Designing an antibody Fv against a helix-turn-helix protein

The target is a helix-turn-helix protein from Hyphomicrobiales, or possibly one domain of it, with this sequence: MAGVNVVLGAQLKAARALAGWSQGDLAERSGVGRSTIRNFEAGQSTPQLANLQTLQRTLEAAGVEFTNGDAPGVRYLGPPRDTTA

The site combines a helix carrying Ala14 and Leu18, a strand running from Gly73 to Tyr76, and the loops at either end of that strand.

The starting binder is an antibody Fv with a heavy chain (HC) and a light chain (LC): VH: QVQLQESGPGLVKPSETLSLTCTVSGYSMKRIGFWGWIRQPPGKGLEWIGSITTGGSTEYNPSLKTRVTISVDTSKNQFSLKLSSVTAADTAVYYCARIGVQFSLEFRQLFEWFIIWGQGTMVTVSS VL: QSALTQPPSASGSPGQSVTISCTGTSSDVSAYKYVSWYQQHPGKAPKLMIYEVTKRPSGVPDRFSGSKSGNTASLTVSGLQAEDEADYYCSSTLSGGVTVFGGGTKLTVL

Here is the predicted structure of the unmutated complex.
């Protein structure tokens, strides 16, 4: 599925920390179970694609960007600028 | 457009506390943000003072750490700098800035850069 | 001494290219992982020109480019114009999360 950049639990953990959220906060905001988040961050399992997309979208709405390739990690520049002139 | 504006007294007496406020417009500080203070003595280079996150976590320049406090007031959409026990060496233009960050998995560390700067405010420390 | 070393000055004629270096210490590899560059005209606030070594923010002309090799990052200004005369600062985050600026380079357009 195109557009999923959160492939490592360490990326999710870093993104959550940048947002200032506990695992419980992310679970509440995303609707993804806390144990799913915990196991992914610990490297114990990979969530199904729908859950990864939901986690990614939840954190992207907070202004987080997941990076891969040459610089795996998490970037934050601020929420995407809307089209307001 | 996100804009930042420094304000505060332009003259501070030695041994007193320098106190500045940065007012943020075009962006709610209740959202995730990273904010910083940088200074520049007249005719000299830029010196990072410190940064603060939305959650209140701070990082300070080690050479200033014992004298510096940065704080956020989201209800006023402002963040502030206090620098205690000033001397003439603290005379500078003070800038506030919005910070972009990259957390590197390789280095397990945040890296930061200053996306948007305020116009700067001159603070002179003099009797 | 700053942990990031820049030449104090650089110069070029209109239309030429000028490269400004920013060298970190060999003992702190994080110092040259992500370098940013700022342009500052006299009496004005700095403006971000390059972040993450090579990336340009929206509105920065593509004649400004960044690169690195080893512990040295470089800002290259091509097609030099009179308005490029300014001070240029590099910046990076050292190990331990301390952000620093280079000493600055005064670019003169001849």
């Amino acid at each position: 599925m195109a557009g999923v950049n959160v492939v490592l639990g360490a990326q999710l953990k870093a993104a959550r920390a940048l947002a200032g959220w506990s695992q419980g906060d992310l679970a509440e905001r995303s609707g993804v179970g806390r144990s799913t988040i915990r196991n992914f961050e610990a490297g114990q399992s990979t969530p199904q694609l729908a859950n990864l997309q939901t986690l990614q979208r939840t954190l992207e709405a907070a202004g987080v960007e997941f990076t891969n390739g040459d610089a795996p990690g998490v970037r934050y520049l601020g929420p995407p600028r809307d089209t307001t002139a | 457009q996100v804009q930042l504006q420094e304000s505060g007294p332009g003259l501070v007496k030695p041994s007193e506390t320098l106190s500045l406020t940065c007012t943020v417009s075009g962006y709610s500080m209740k959202r995730i943000g990273f904010w910083g203070w940088i200074r520049q003595p007249p005719g000299k280079g830029l010196e990072w003072i410190g940064s603060i996150t939305t959650g209140g976590s701070t990082e300070y320049n080690p050479s200033l750490k014992t004298r510096v406090t940065i704080s956020v007031d989201t209800s006023k959409n402002q963040f502030s700098l206090k620098l205690s026990s000033v001397t003439a060496a603290d005379t500078a233009v003070y800038y506030c800035a919005r910070i972009g960050v990259q957390f590197s998995l390789e280095f397990r560390q945040l890296f930061e850069w200053f996306i948007i700067w305020g116009q700067g405010t001159m603070v002179t420390v003099s009797s | 001494q700053s942990a990031l070393t820049q030449p104090p000055s650089a110069s070029g004629s209109p239309g030429q290219s000028v490269t400004i270096s920013c060298t970190g210490t060999s003992s702190d590899v994080s110092a040259y992982k992500y370098v940013s560059w700022y342009q500052q005209h006299p009496g004005k606030a700095p403006k971000l020109m390059i972040y993450e070594v090579t990336k340009r923010p929206s509105g920065v002309p593509d004649r400004f480019s960044g690169s690195k090799s080893g512990n040295t990052a470089s800002l290259t200004v091509s097609g030099l114009q009179a308005e490029d005369e300014a001070d240029y600062y590099c910046s990076s985050t050292l190990s331990g999360g301390v952000t620093v600026f280079g000493g600055g380079t005064k670019l003169t357009v001849l």

Each chain is numbered sequentially. Binder residues are marked HC or LC, and unmarked residues belong to the target. At the start, HC Val101, HC Phe103 and HC Leu105 of the CDR-H3 loop form backbone hydrogen bonds with Tyr76, Val74 and Pro72, respectively.

Each variant is built on and compared with the best design so far, called the reference. Every structure, gain, loss and tie here is estimated by computation rather than measured.

Problem: What does HC Tyr27Ser do in CDR-H1?

Solution: It ranks higher and becomes the reference. Tyrosine hydrogen-bonds to Tyr76 and rests on Pro79, whereas serine only grazes Pro79. HC Arg31 now meets that proline, and HC Ile32 stops packing against Tyr76. The loop may settle differently, but the contacts do not clearly explain the gain.

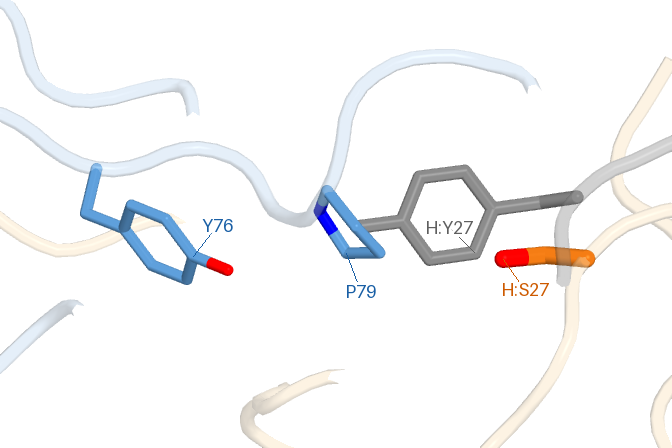
HC Tyr27Ser, with the old side chain gray, the new one orange, and target Tyr76 and Pro79 blue. Each close-up shows one of several predicted models, with close polar atoms joined by dashes; some don't hold up in repeat predictions, and the text doesn't count them.

Problem: How does HC Gln102Phe fare in CDR-H3?

Solution: This swap ranks higher and is kept. Glutamine hydrogen-bonds to Thr67 and lies against Arg75, while phenylalanine covers both, plus Gly73 and Val74. HC Ile32 also regains its packing with Tyr76. A broad ring across the strands seems worth more than the polar bond.

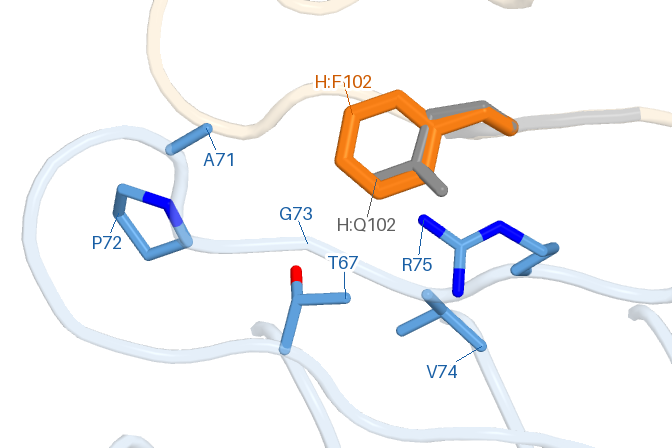
HC Gln102Phe beside target Thr67 and Ala71 through Arg75.

Problem: What follows from HC Ile32Leu + HC Gly33Asp + HC Ile115Ala + LC Tyr51Leu?

Solution: The variant ranks far lower. HC Leu32 reaches Gly20 but gives up Ala19 and Tyr76, HC Ala115 loses Leu77, and HC Phe34 parts from Tyr76. New contacts, including a hydrogen bond from HC Asp33 to Tyr76 and LC Leu51 against Pro79, apparently cannot replace that nonpolar packing. No single swap can be blamed.

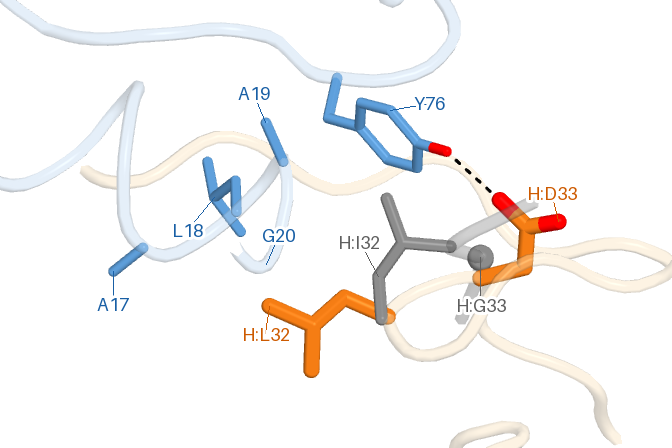
HC Ile32Leu + HC Gly33Asp near target Ala17 through Gly20 and Tyr76.

Problem: What is the effect of HC Leu105Arg in CDR-H3?

Solution: It ranks far lower. Leucine fits against Ala10, Gln11 and Pro72, but with arginine the binder cannot be placed reliably on the target. A long, charged side chain probably suits this largely nonpolar spot poorly.

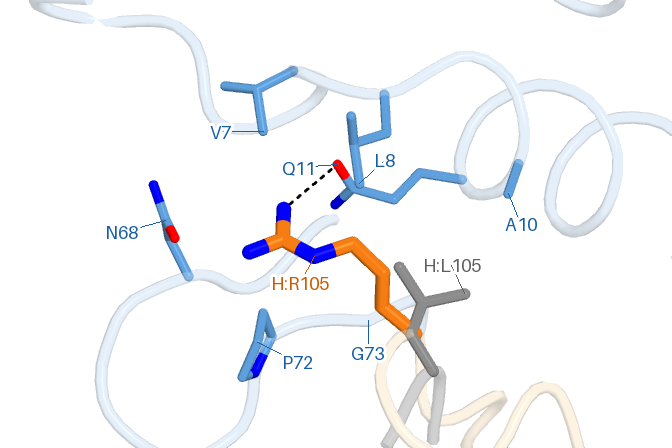
HC Leu105Arg with target Leu8, Ala10, Gln11 and Pro72.

Problem: Next door, how does HC Ser104Gly compare?

Solution: Glycine ranks lower. Serine only brushes Pro72, and glycine brushes Pro72 and Gly73, so the contacts say little. Added flexibility might make the loop's bound shape harder to hold.

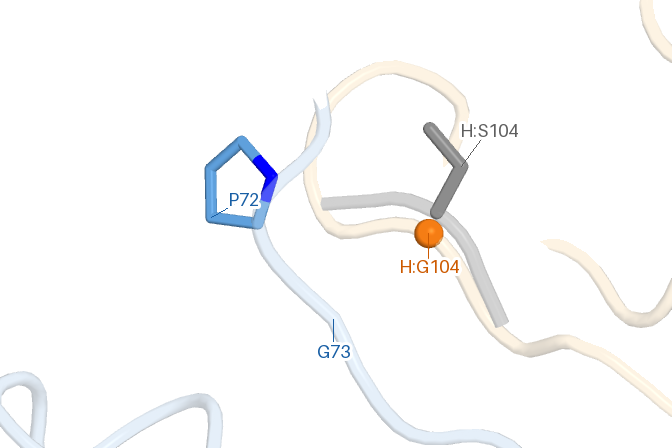
HC Ser104Gly beside target Pro72 and Gly73.

Problem: What happens with HC Val101Phe in CDR-H3?

Solution: The design ranks far lower. Both side chains meet Leu18 and Tyr76, and the backbone bond survives. However, HC Phe34 loses those same two residues and HC Arg31 loses Pro79. Although contacts appear elsewhere, the larger ring seems to crowd out a useful neighbor.

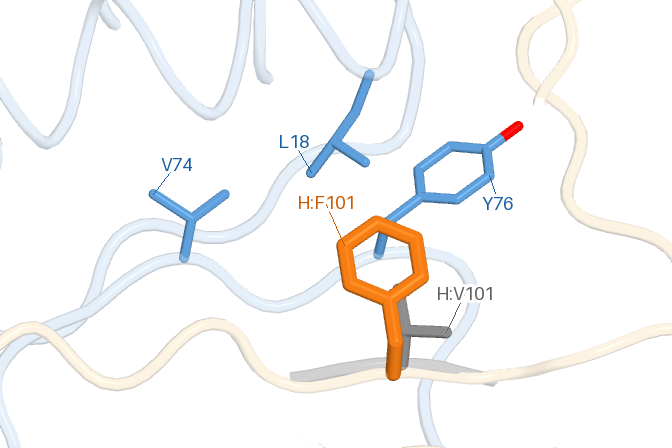
HC Val101Phe among target Leu18, Val74 and Tyr76.

Problem: Where does HC Ile32Val + HC Phe34Asp + LC Tyr34Asn + LC Tyr51Ile rank?

Solution: It ranks lower, and the binder shifts on the target. HC Val32 keeps isoleucine's contacts and LC Ile51 reaches Pro79, but HC Asp34 abandons Leu18 and Tyr76, and LC Asn34 loses a faint touch on Ala71. Replacing a packed ring with a charge is a plausible cost, though the swaps are not separated.

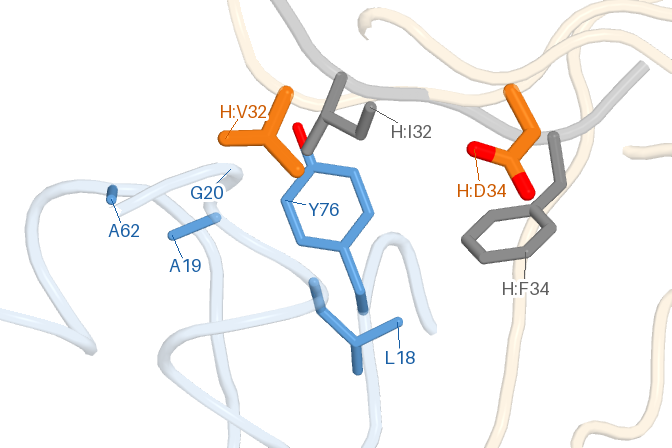
HC Ile32Val + HC Phe34Asp near target Leu18, Ala19 and Tyr76.

Problem: What does HC Phe103Ile do in CDR-H3?

Solution: It ranks about level, so the reference stays. Isoleucine preserves the Ala14 contact and the backbone bond to Val74, and adds Leu18. A sizable aliphatic group can apparently stand in for the ring against this helix.

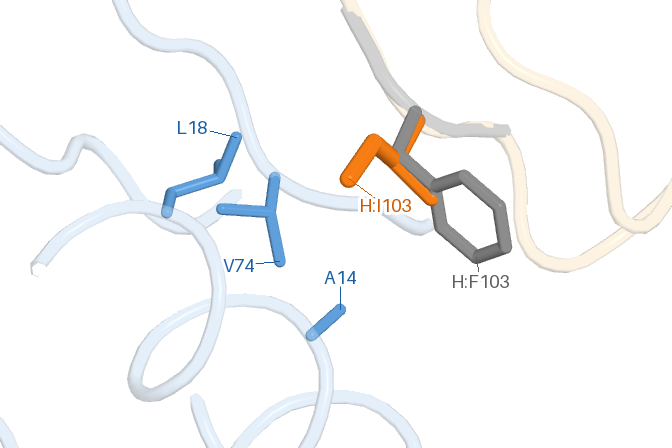
HC Phe103Ile with target Ala14, Leu18 and Val74.

Problem: How does LC Lys55Arg fare in CDR-L2?

Solution: The ranking is essentially unchanged, and lysine stays. Arginine adds packing against Arg75, but either residue puts a positive charge beside that positive side chain, so any repulsion probably persists.

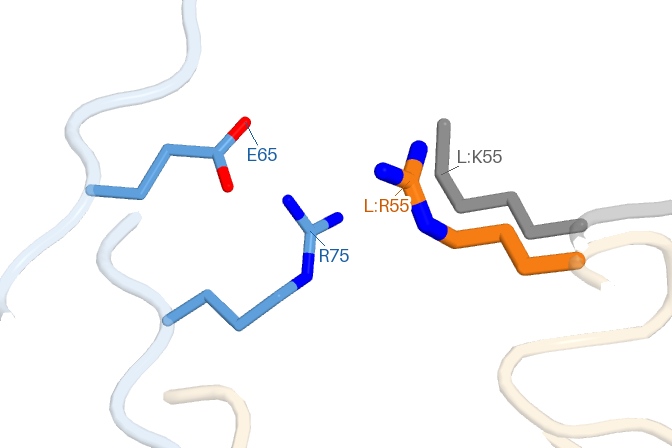
LC Lys55Arg near target Glu65 and Arg75.

Problem: What comes of HC Gly33Met in CDR-H1?

Solution: It roughly ties with the reference and is not kept. Glycine hardly reaches Tyr76, whereas methionine lies against Ala19, Gly20 and Tyr76 and bonds to the last through its backbone. HC Ile32 meanwhile loses Ala19 and Tyr76, so one residue seems simply to take over its neighbor's job.

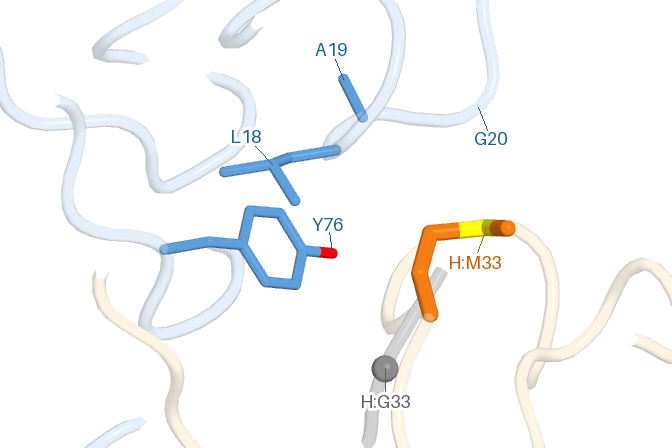
HC Gly33Met beside target Leu18, Ala19, Gly20 and Tyr76.

Problem: And HC Ile32Arg, one position earlier?

Solution: Arginine ranks higher and enters the reference. It retains isoleucine's contacts with Ala19 and Tyr76, adds Gly20, and replaces packing against Leu18 with hydrogen bonds to the backbone of Ala17 and Leu18. Carbonyl oxygens are exposed at a helix's C-terminal end, which likely suits a long, positively charged donor.

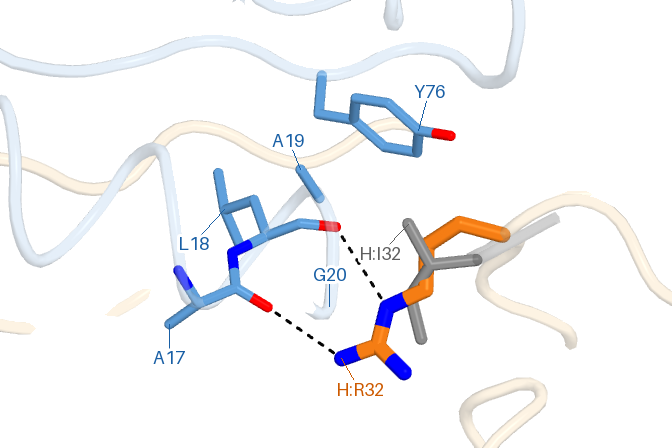
HC Ile32Arg with target Ala17 through Gly20 and Tyr76.

Problem: What is the result of HC Phe34Val + HC Arg98Leu + HC Phe102Tyr + LC Glu52Asp?

Solution: This set ranks far lower and yields no trustworthy bound arrangement. In the reference, these positions supply two packed rings, a hydrogen bond to the Leu77 backbone and a salt bridge with Arg75. Disturbing them together may be too much, but their separate effects are unknown.

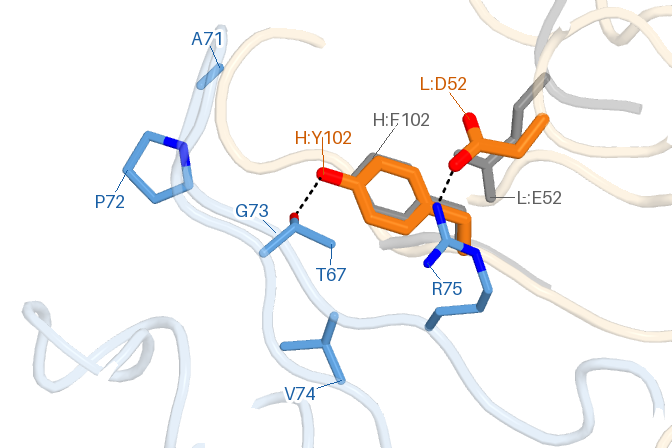
HC Phe102Tyr + LC Glu52Asp with target Thr67 and Ala71 through Arg75.

Problem: How does HC Phe103Val compare?

Solution: Valine ranks lower. It keeps Ala14 and the Val74 backbone bond and adds Leu18, just as isoleucine does, so its partners do not explain the difference. Being smaller, it may fill the space against the helix less completely.

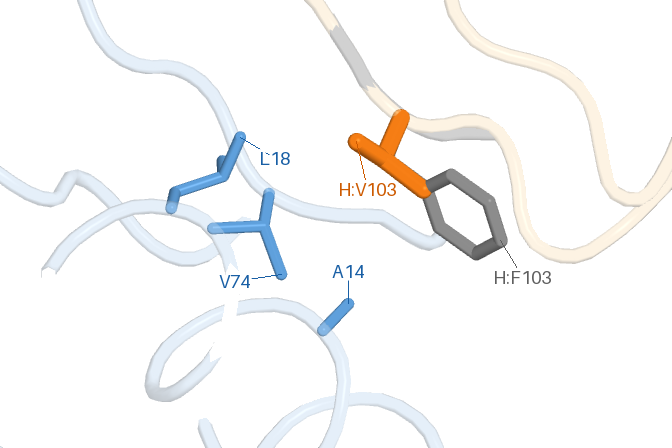
HC Phe103Val with target Ala14, Leu18 and Val74.

Problem: What happens with HC Arg31Asn + HC Gly33Ser + HC Ile115Phe + LC Ala31Val?

Solution: The combination ranks higher, and all four swaps carry forward. HC Asn31 holds Pro79 but drops arginine's bond to the Pro80 backbone, HC Ser33 skims Gly78 and Pro79, and HC Phe115 stays against Leu77. LC Val31 has no lasting target contact, and HC Arg32 stops packing against Tyr76. The new ring might cover Leu77 better, but neither the contacts nor any isolated swap accounts for the gain.

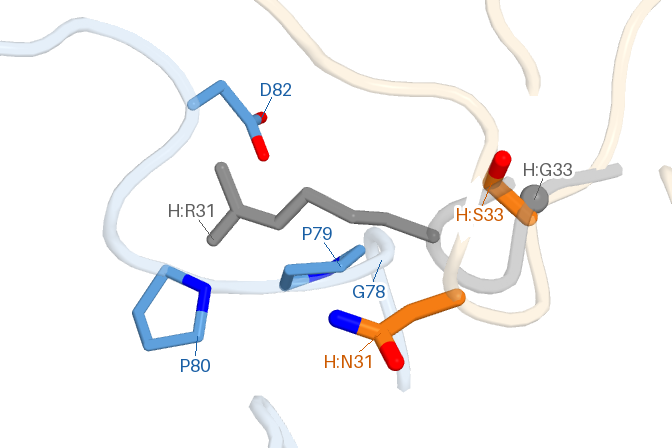
HC Arg31Asn + HC Gly33Ser near target Gly78, Pro79, Pro80 and Asp82.

Problem: What does the reversal HC Ser27Tyr do in this setting?

Solution: It ranks about the same, so serine stays. By now serine packs against Asp82 and hydrogen-bonds to it, while tyrosine bonds to the Pro79 backbone instead. The trade looks even, suggesting that the preference here depends on the surrounding residues.

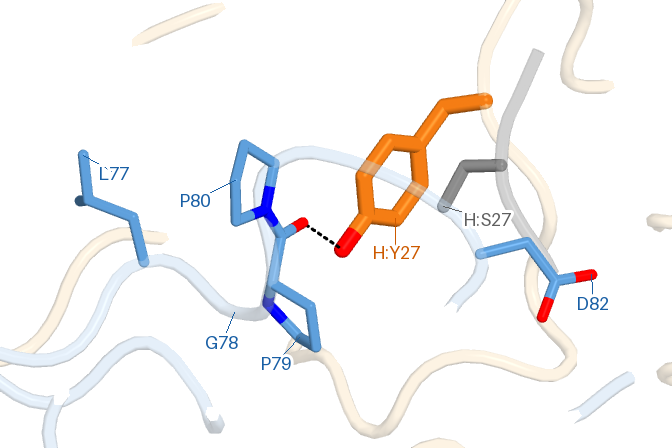
HC Ser27Tyr beside target Leu77 through Pro80 and Asp82.

Problem: How does HC Leu105Gln fare?

Solution: Glutamine ranks far lower. It keeps the packing and backbone bond with Pro72 and reaches Leu8, but loses Ala10 and Gln11. Together with the arginine variant, this suggests that the position needs a nonpolar side chain against the helix.

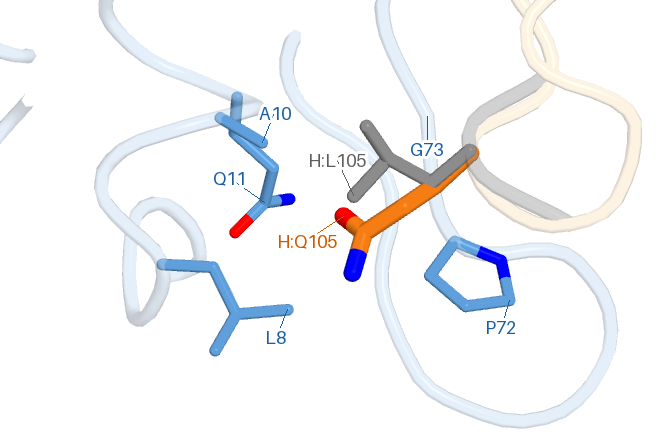
HC Leu105Gln among target Leu8, Ala10, Gln11 and Pro72.

Problem: What follows from HC Ser27Arg + HC Ser28Arg + HC Phe102Asp + HC Glu106Thr?

Solution: The variant ranks far lower, with no dependable model of the complex. In the reference, HC Ser27 bonds to Asp82 and HC Phe102 covers the strands, while the other two make only glancing contact. Exchanging the ring for a small acid is a likely cost, though it is not tested alone.

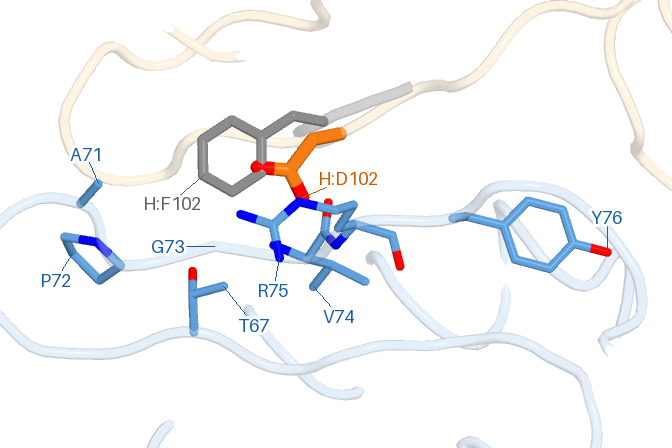
HC Phe102Asp, overlaid on the reference's pose, with target Thr67 and Ala71 through Tyr76.

Problem: Where does HC Ser27Tyr + HC Thr53Leu + HC Thr54Val rank?

Solution: It ranks higher and becomes the reference. HC Tyr27 exchanges Asp82 for a bond to the Pro79 backbone and packing against Arg81. HC Leu105 gains Leu8 and LC Tyr34 gains Ala71, while HC Val101 loses Leu18. The two CDR-H2 positions have no steady hold on the target before or after. Since tyrosine alone is neutral, they probably contribute indirectly, perhaps by reshaping nearby loops.

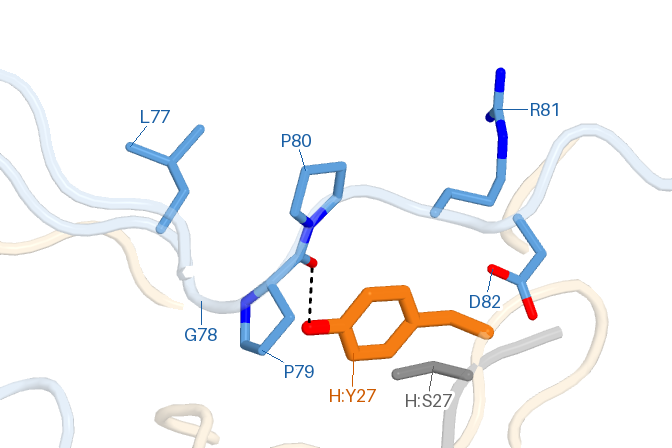
HC Ser27Tyr beside target Leu77 through Asp82.

This last variant is the best overall and ranks far higher than the start, with a confidently predicted interface. Its net changes are HC Arg31Asn + HC Ile32Arg + HC Gly33Ser + HC Thr53Leu + HC Thr54Val + HC Gln102Phe + HC Ile115Phe + LC Ala31Val.

Its sequence is: VH: QVQLQESGPGLVKPSETLSLTCTVSGYSMKNRSFWGWIRQPPGKGLEWIGSILVGGSTEYNPSLKTRVTISVDTSKNQFSLKLSSVTAADTAVYYCARIGVFFSLEFRQLFEWFFIWGQGTMVTVSS VL: QSALTQPPSASGSPGQSVTISCTGTSSDVSVYKYVSWYQQHPGKAPKLMIYEVTKRPSGVPDRFSGSKSGNTASLTVSGLQAEDEADYYCSSTLSGGVTVFGGGTKLTVL

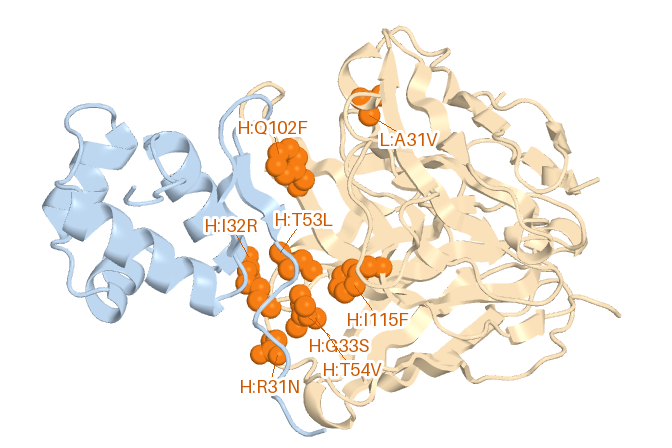
The final complex, with the target pale blue, the binder pale orange, and side chains that differ from the start as orange spheres.

Against this target, the predictions favor a CDR-H3 whose backbone pairs with Pro72, Val74 and Tyr76 and whose nonpolar side chains fit the space available. That means compact valine at HC 101, a phenylalanine ring across the strands at HC 102, phenylalanine or isoleucine at HC 103, and leucine at HC 105. They also favor arginine at HC 32, bonding to the end of the helix.

The higher-ranking designs all keep HC Phe34 against Leu18 and Tyr76, HC Arg98 and bulky nonpolar residues at HC 113 and HC 115 around Leu77, and LC Glu52 opposite Arg75, although none of these is tested alone. HC 27 accepts serine or tyrosine, depending on context.

The predictions argue against polar or charged residues at HC 105, a large ring at HC 101, valine at HC 103 and glycine at HC 104. Acids at HC 34 and HC 102 are also suspect, on the evidence of combined swaps only. A new contact appears to offer little when it displaces one that a neighbor already makes.